# A helical minibinder against a bacterial PadR domain

A surface that mixes tyrosine rings and proline with exposed backbone and charged side chains poses a double problem. A binder must cover the nonpolar groups closely while offering hydrogen bonds or countercharges to the polar groups beside them. The target here, a bacterial transcription regulator containing a PadR N-terminal domain, presented such a site.

Target sequence: MRTAVLAVVADGPRHGYEIIQEITGRSGGQWKPSPGSVYPMLSQLEDEGLVRSEQTEGRRVVHLTEEGTRHVEEHRAELDAVWAPFAEDAEAAESDPATGLVTELGRLAAAARQVAEAGSEAQVASATEALTEARKALYRLLAE

Starting binder: SEELARLEEEARREYLEEFAKQQEVLQRVDRRYRRDEPRMSEEEKERLFQIADEAMERVSRKKRRFLRLRRERRRERARERRR

Modelled complex:
């Protein structure tokens, strides 16, 4: 978790809610950290001098310190590799069908968010239809 | 001095008591988040996360006071050993 939190904050300032969402998204939904684990980790990283927090609009936003930035640069390969188990789990999930299904759902959710945020009205409508048909197909499987 | 030692021990107890109290808060937050997250609005998630953030801030304030007093006591004891 420590490495994942640092990897997220290294990409830009985040509050704890956003850090949890980013870890969940980057792991394809396979890793859903809880507030009760992430917030103590942020406190620990701040005690170590790697991050600092500032109140902005009633929220505590977490930034890398200068020391935190050096730490990230010195450990870039480790930070980049933190996501590799979830990529490997996704590929291995084809041999464990239930895990593969959950992994694909996470990837689908991430794609849908991209379309919702950056897509035209026509693209959003097409994505909605695609998701509706997928949902119906899943229910047909359960009815057989 | 004995006054500084008493203040440090009081701060240590207050920090550990606050930590234990706020761990219970975080466990309740986590149970709700695990149970309800797929149905929670963004506003509900933000309010829940703010509870966790405030819990850790309360712990942090007590921890800082304790560590400051511990540092002061260690400096005082170091001076006493040099006499």
């Amino acid at each position: 978790m420590r490495t994942a939190v640092l990897a997220v904050v290294a990409d830009g300032p985040r509050h704890g809610y956003e850090i949890i969402q980013e870890i969940t998204g980057r792991s394809g939904g396979q890793w859903k950290p809880s507030p009760g684990s992430v917030y103590p980790m942020l406190s620990q990283l701040e005690d170590e001098g790697l991050v600092r927090s500032e109140q902005t609009e009633g929220r505590r936003v977490v930034h890398l310190t200068e020391e935190g930035t050096r730490h990230v640069e010195e450990h870039r390969a480790e930070l980049d590799a933190v996501w590799a188990p979830f990529a490997e789990d996704a590929e291995a999930a084809e041999s464990d069908p239930a895990t593969g299904l959950v992994t694909e759902l996470g990837r689908l959710a991430a794609a849908a968010r991209q379309v919702a945020e950056a897509g035209s009205e026509a693209q959003v409508a097409s994505a909605t239809e695609a998701l509706t048909e997928a949902r119906k197909a899943l229910y047909r499987l359960l009815a057989e | 001095s004995e006054e500084l030692a008493r203040l440090e021990e009081e701060a240590r107890r207050e920090y550990l008591e606050e930590f234990a109290k706020q761990q219970e808060v975080l466990q309740r937050v986590d149970r709700r988040y695990r149970r309800d997250e797929p149905r929670m609005s963004e506003e509900e998630k933000e309010r829940l996360f703010q509870i966790a953030d405030e819990a850790m801030e309360r712990v942090s304030r007590k921890k800082r006071r304790f560590l400051r007093l511990r540092r002061e006591r260690r400096r005082e004891r170091a001076r006493e050993r040099r006499r």

Two binder helices faced the site. Helix 1 lay against target S34, P35 and G36, where a loop entered a helix, while helix 2 ran past target Y17, Y39, R59 and R60. Each variant was made from the best design so far, called the parent, and compared with it. Mutated positions always belong to the binder. All structures and binding changes were computational predictions, unconfirmed by experiment.

## The surface around target P35 and Y39

The mutation F to W at position 49, in helix 2, ranked worse than the starting design. Binder F49 had nestled among target Y17, I20, P35 and Y39, whereas the variant could not be placed with confidence. The larger indole probably fitted this nonpolar patch less well than a phenyl ring.

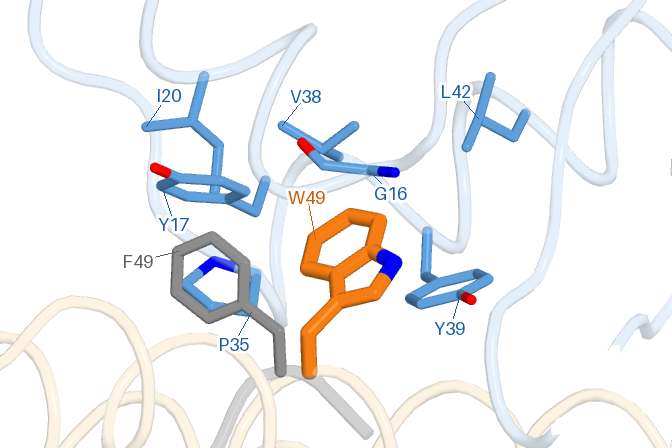
F to W at position 49, with the old side chain gray, the new one orange, and target residues, including Y17, I20, P35 and Y39, blue. Throughout, dashed lines are the polar contacts of just the one model drawn; some don't hold up in repeat predictions, and the text doesn't count them.

One turn along the helix, A to W at position 52 ranked far worse. The alanine methyl had rested against target Y39, and with tryptophan no reliable complex emerged. The helix likely passed too close to the target here to admit a bulky ring.

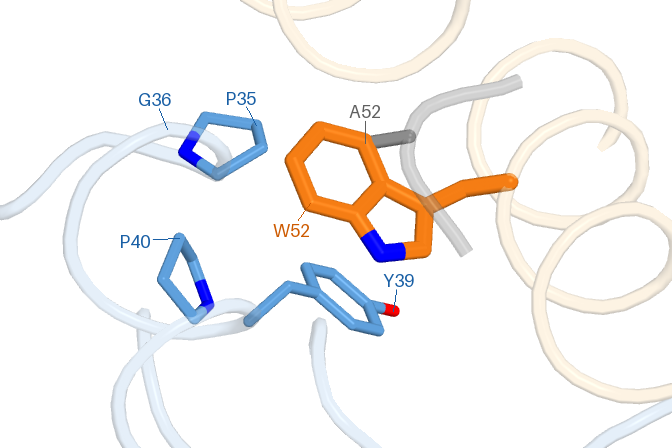
A to W at position 52, beside target P35, G36, Y39 and P40.

M to F at position 56 was predicted to diminish binding. Methionine had lain against target Y39 and P40, while phenylalanine met target S43 and R60 instead. A flexible chain may have followed this surface better than a rigid ring could.

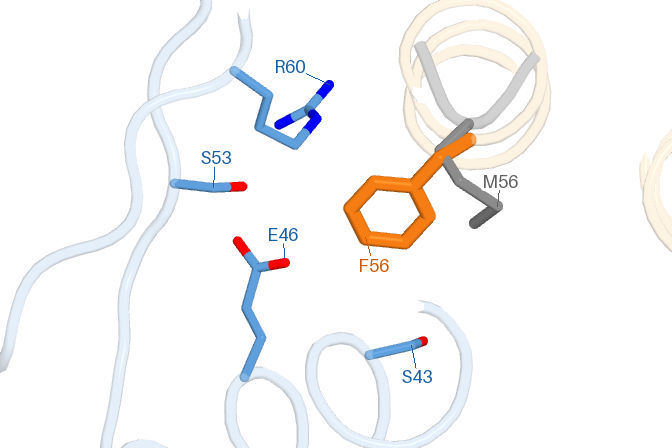
M to F at position 56 near target S43 and R60, with the parent superimposed on the variant.

The pair L to P at position 26 and E to A at position 57 was strongly disfavored by the calculation. Binder L26 had covered target G36 and P40, and binder E57 had formed a salt bridge with target R60. The variant's placement was uncertain. Proline can disrupt a helix and alanine cannot form an ion pair, so either could have been costly.

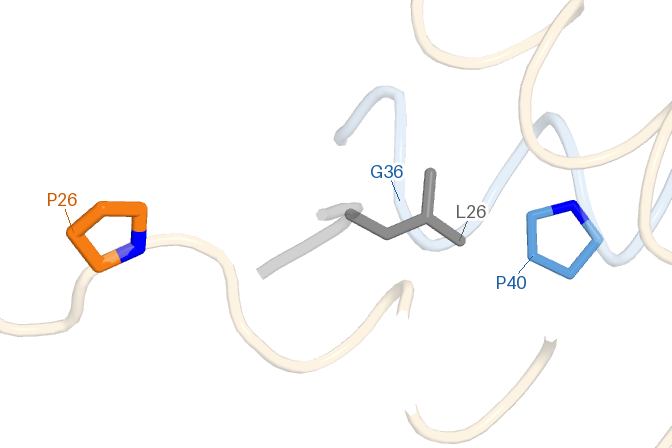
L to P at position 26, overlaid on the parent complex near target G36 and P40.

D to E at position 30, in helix 1, ranked higher and was carried forward. Glutamate kept the hydrogen bonds to target S34 and the G36 backbone, though it lost aspartate's packing against them. Binder L26 shifted from target P40 to Y39. Binder D53 exchanged its packing on target Y39 and salt bridge with R60 for hydrogen bonds to that tyrosine and the arginine's backbone. The extra methylene may have let the helices settle differently while preserving the polar anchor.

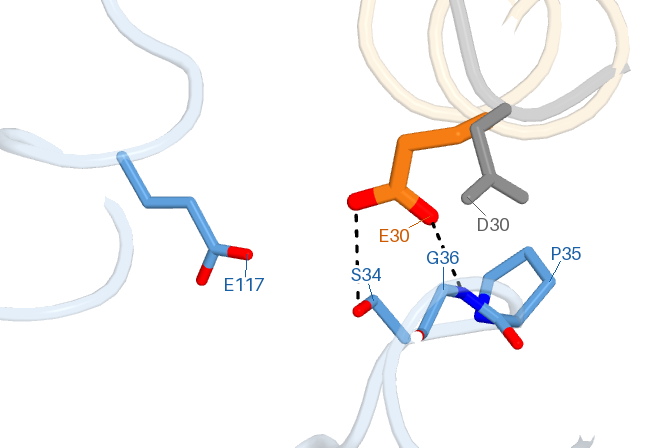
D to E at position 30 beside target S34, P35 and G36, with the parent superimposed on the variant.

## Helix 2 and the polar border

Q to E at position 50 with L to Y at position 69 ranked far below the new parent. Binder Q50 had touched target G58, while binder L69 had no lasting contact. No dependable model of the complex resulted, and these sparse contacts did not explain the size of the loss.

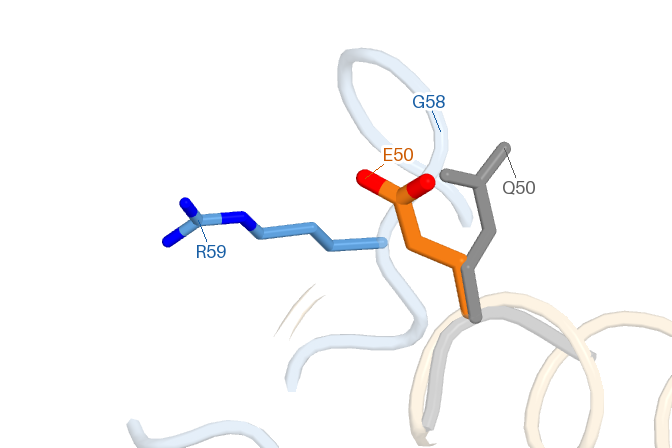
Q to E at position 50, overlaid on the parent complex near target G58 and R59.

A to F at position 52 was predicted to diminish binding sharply. The ring reached target P35 as well as Y39, and binder D53 regained packing on that tyrosine. However, binder L26 lost target Y39, binder V29 lost target P35, and binder S60 lost its hydrogen bond to target R60. As with tryptophan, bulk seemed to be the problem: the ring apparently gained contact by displacing its neighbors.

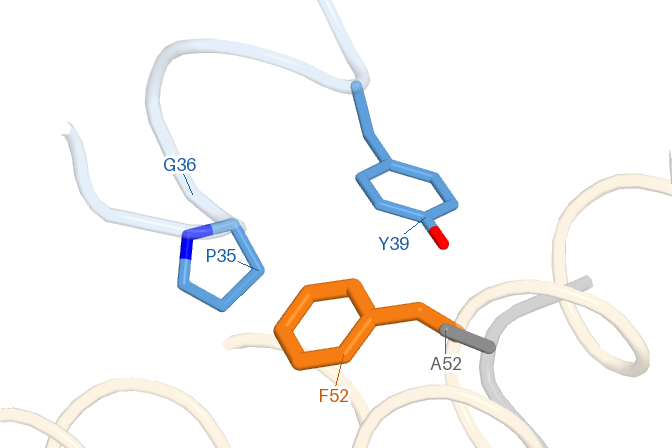
A to F at position 52, against target P35, G36 and Y39.

Combining F to L at position 49 with K to R at position 63 ranked far worse. Binder F49 had occupied the nonpolar patch and binder K63 had paired with target D47, but the new contacts could not be assigned. Arginine preserved the charge, whereas leucine gave up an aromatic face. That made leucine the likelier cause, although neither was tested alone.

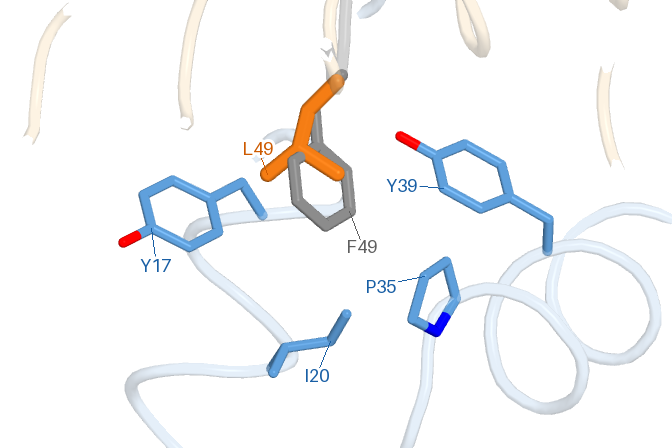
F to L at position 49, overlaid on the parent complex among target Y17, I20, P35 and Y39.

The calculation strongly disfavored K to R at position 45 together with D to G at position 53. Binder K45 had leaned on target Y17, and binder D53 had hydrogen-bonded to target Y39 and the R60 backbone. The variant had no well-defined binding mode. Glycine removed the carboxylate and may have loosened the helix, though the arginine could also have contributed.

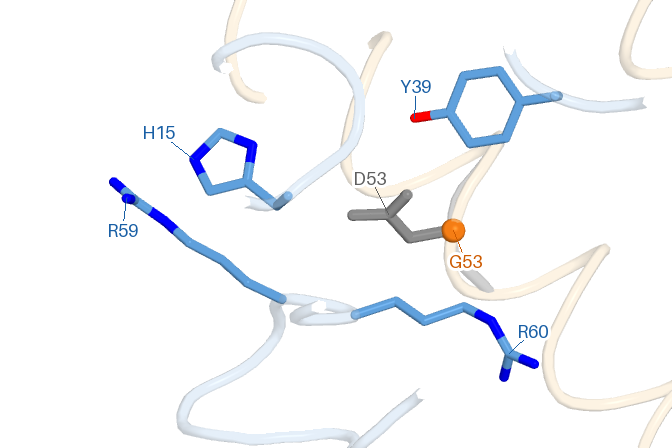
D to G at position 53, overlaid on the parent complex near target Y39, R59 and R60.

## The target's S34–P35 loop and its neighbors

E to K at position 30 ranked far lower. Glutamate had hydrogen-bonded to target S34 and the G36 backbone, and the lysine variant could not be positioned reliably. Both acids tried here could accept hydrogen bonds at the start of a target helix, where backbone NH groups are exposed. Lysine, a positively charged donor, was presumably a poor match.

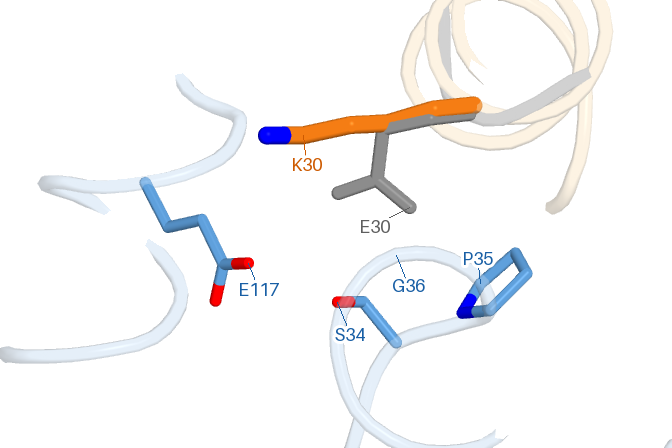
E to K at position 30, overlaid on the parent complex beside target S34, P35 and G36.

A to W at position 52, now with E to H at position 54, ranked far worse. Binder A52 had sat against target Y39, while binder E54 only grazed target Q55. The new geometry was unresolved. Crowding by tryptophan would fit the earlier results at position 52, but the histidine's share remained unknown.

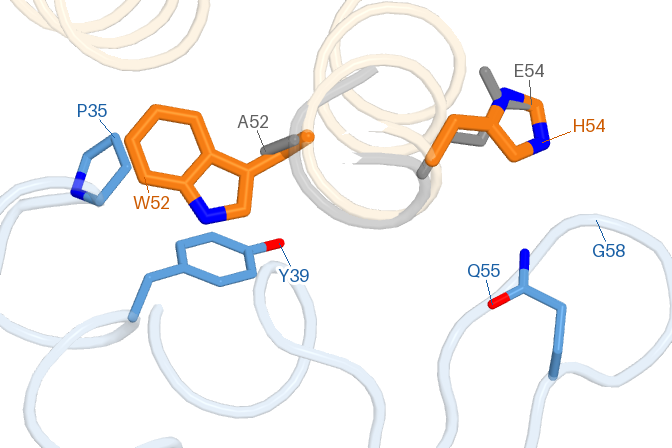
A to W at position 52 and E to H at position 54, overlaid on the parent complex near target Y39 and Q55.

Y to F at position 33 with Q to E at position 50 was predicted to diminish binding greatly. Binder Y33 had contacted target P35 and binder Q50 target G58, and no trustworthy structure showed what replaced these contacts. Both variants carrying glutamate at position 50 had fared badly, which cast suspicion on it without excluding a role for the lost tyrosine hydroxyl.

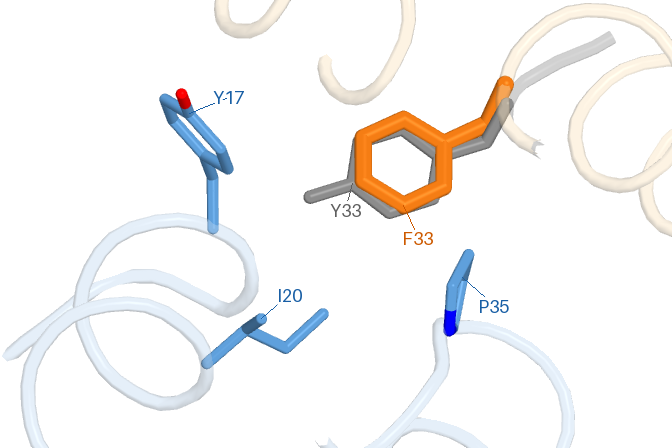
Y to F at position 33, overlaid on the parent complex near target Y17, I20 and P35.

Q to E at position 27 with Y to W at position 33 was predicted to boost binding, and both helix 1 mutations entered the parent. Position 27 made no persistent contact before or after. Where tyrosine had met only target P35, tryptophan spread across target Y17, S34 and P35, and binder F49 gained contact with target G16. Broader coverage by the indole was a plausible explanation, though the two mutations were not separated.

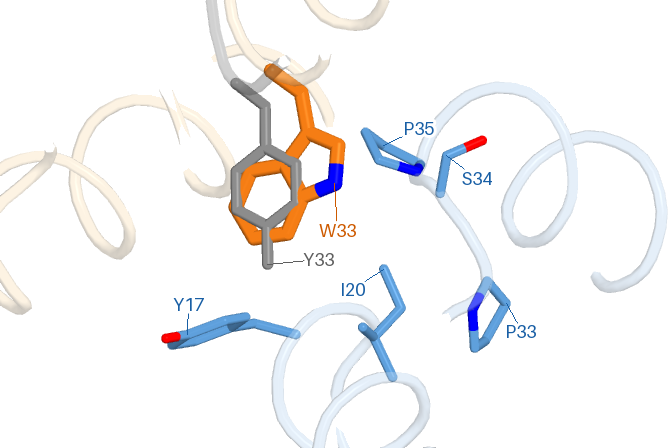
Y to W at position 33, beside target Y17, S34 and P35.

## From target Y17 to the R59–R60 strand

E to D at position 46 with F to I at position 49 ranked far below this parent. Binder E46 had lain against target Y17 and formed a salt bridge with target R59, next to the patch filled by binder F49. The variant's contacts were too uncertain to describe. A shorter acid may have reached the arginine less easily, and branched isoleucine may have covered the patch poorly.

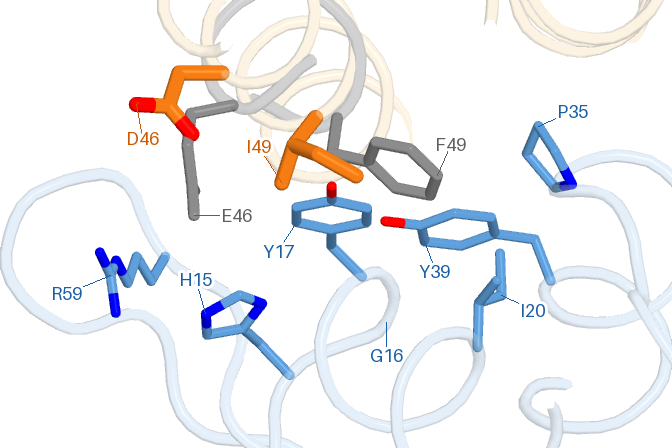
E to D at position 46 and F to I at position 49, overlaid on the parent complex near target Y17, Y39 and R59.

Q to R at position 50 ranked about level with the parent and was not kept. Glutamine had only brushed target G58 in this parent, whereas arginine hydrogen-bonded to the backbone of target E57 and G58. It also brought a positive charge close to target R59, and that repulsion may have cancelled the gain.

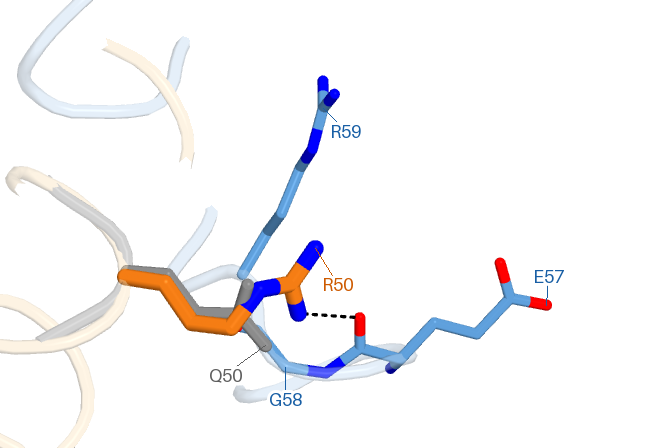
Q to R at position 50 near target E57, G58 and R59, with the parent superimposed on the variant.

E to N at position 46 with V to G at position 59 was favored by the calculation and became the parent. Asparagine stayed against target Y17 and replaced the salt bridge to target R59 with a hydrogen bond. Binder position 59 had no regular contact in either form. A neutral amide may have been cheaper to withdraw from water than a carboxylate, but the contacts did not establish which mutation helped.

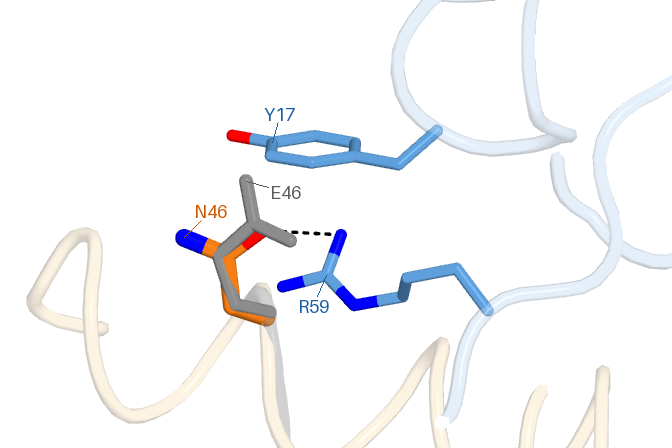
E to N at position 46 beside target Y17 and R59, with the parent superimposed on the variant.

D to E at position 53 with E to Y at position 57 ranked far lower. Binder E53 kept aspartate's hydrogen bonds and added packing on target Y39. Binder Y57 lay against target S53 and R60, giving up contact with target Q55 and the salt bridge to R60. Although binder E27 now touched target R107, binder L26, W33 and M56 lost contact with target Y39, Y17 and R60, respectively. The lost ion pair and a shift caused by larger side chains were both possible causes.

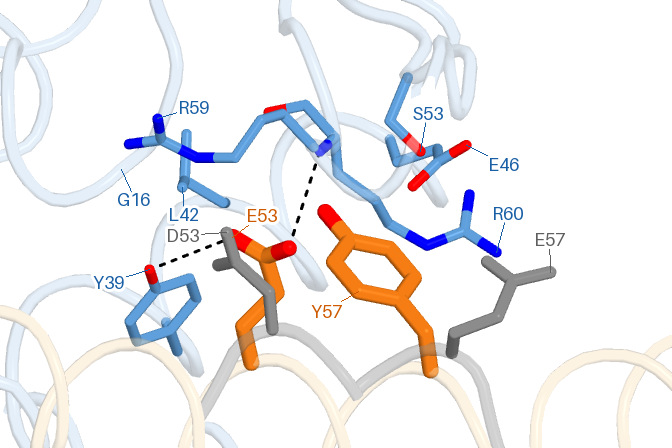
D to E at position 53 and E to Y at position 57, near target Y39, S53 and R60.

The calculation strongly disfavored F to I at position 49 paired with L to H at position 67. Isoleucine still touched target Y17 and P35 but no longer reached I20 or Y39. Binder D53 gained packing on target Y39 and lost its hydrogen bond to the target R60 backbone. Position 67 merely skimmed target E117 in both designs, so incomplete filling at position 49 was the more likely, though unproven, cause.

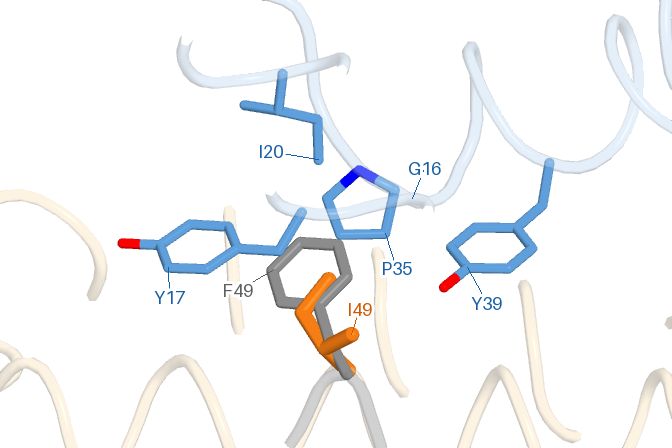
F to I at position 49, among target Y17, I20, P35 and Y39.

E to K at position 54 with E to D at position 57 left the ranking essentially unchanged, and the parent was retained. Position 54 stayed in marginal contact with target Q55. Binder D57 preserved both the packing on target Q55 and the salt bridge to target R60, suggesting that either acid could reach this flexible arginine.

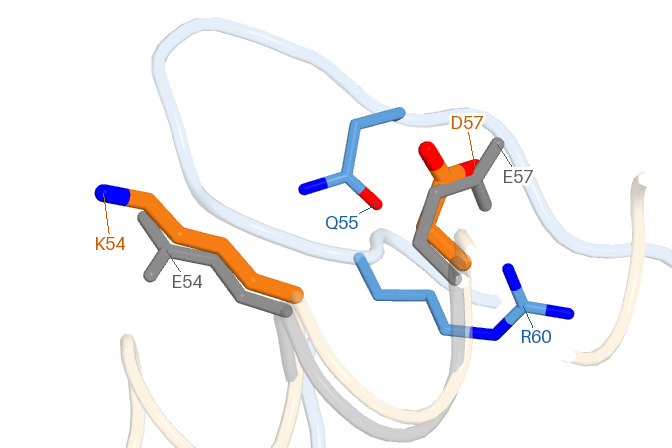
E to K at position 54 and E to D at position 57, near target Q55 and R60.

## The interface as a whole

The best design ranked far better than the start. It carried Q to E at position 27, D to E at position 30, Y to W at position 33, E to N at position 46 and V to G at position 59.

Final binder: SEELARLEEEARREYLEEFAKQQEVLERVERRWRRDEPRMSEEEKNRLFQIADEAMERGSRKKRRFLRLRRERRRERARERRR

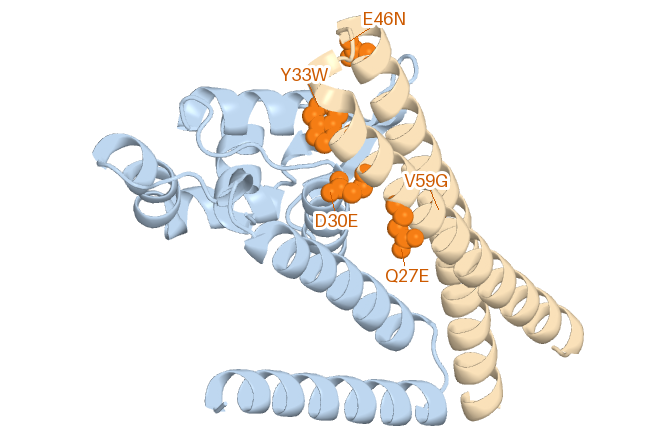
The final complex, with the target pale blue, the binder pale orange and side chains that differ from the start as orange spheres.

In the confidently modelled final complex, binder L26, V29, K45 and M56 surrounded the central patch, and binder E42 hydrogen-bonded to target Y17. Farther along, binder Y15, L16, F19 and F66 covered a surface formed by target A110, Q114 and A118, binder R12 and R70 bonded to nearby target backbone, and binder K63 paired with target D47 and E117. Most of these outer positions were never varied.

At the center, the predictions favored phenylalanine at position 49 to span target Y17, I20, P35 and Y39, with a small alanine at 52 and a flexible methionine at 56 against target Y39. At the target loop they favored glutamate at position 30 as a hydrogen-bond acceptor. Paired mutations gave less direct support for a broad tryptophan at 33, a neutral asparagine at 46 facing target R59, aspartate at 53 and an acid of either length at 57 facing target R60. The predictions weighed against large rings at 52, tryptophan at 49, phenylalanine at 56 and lysine at 30. They also disfavored combinations that put an aliphatic residue at 49, glutamate at 50, or a helix breaker at the contact positions 26 and 53.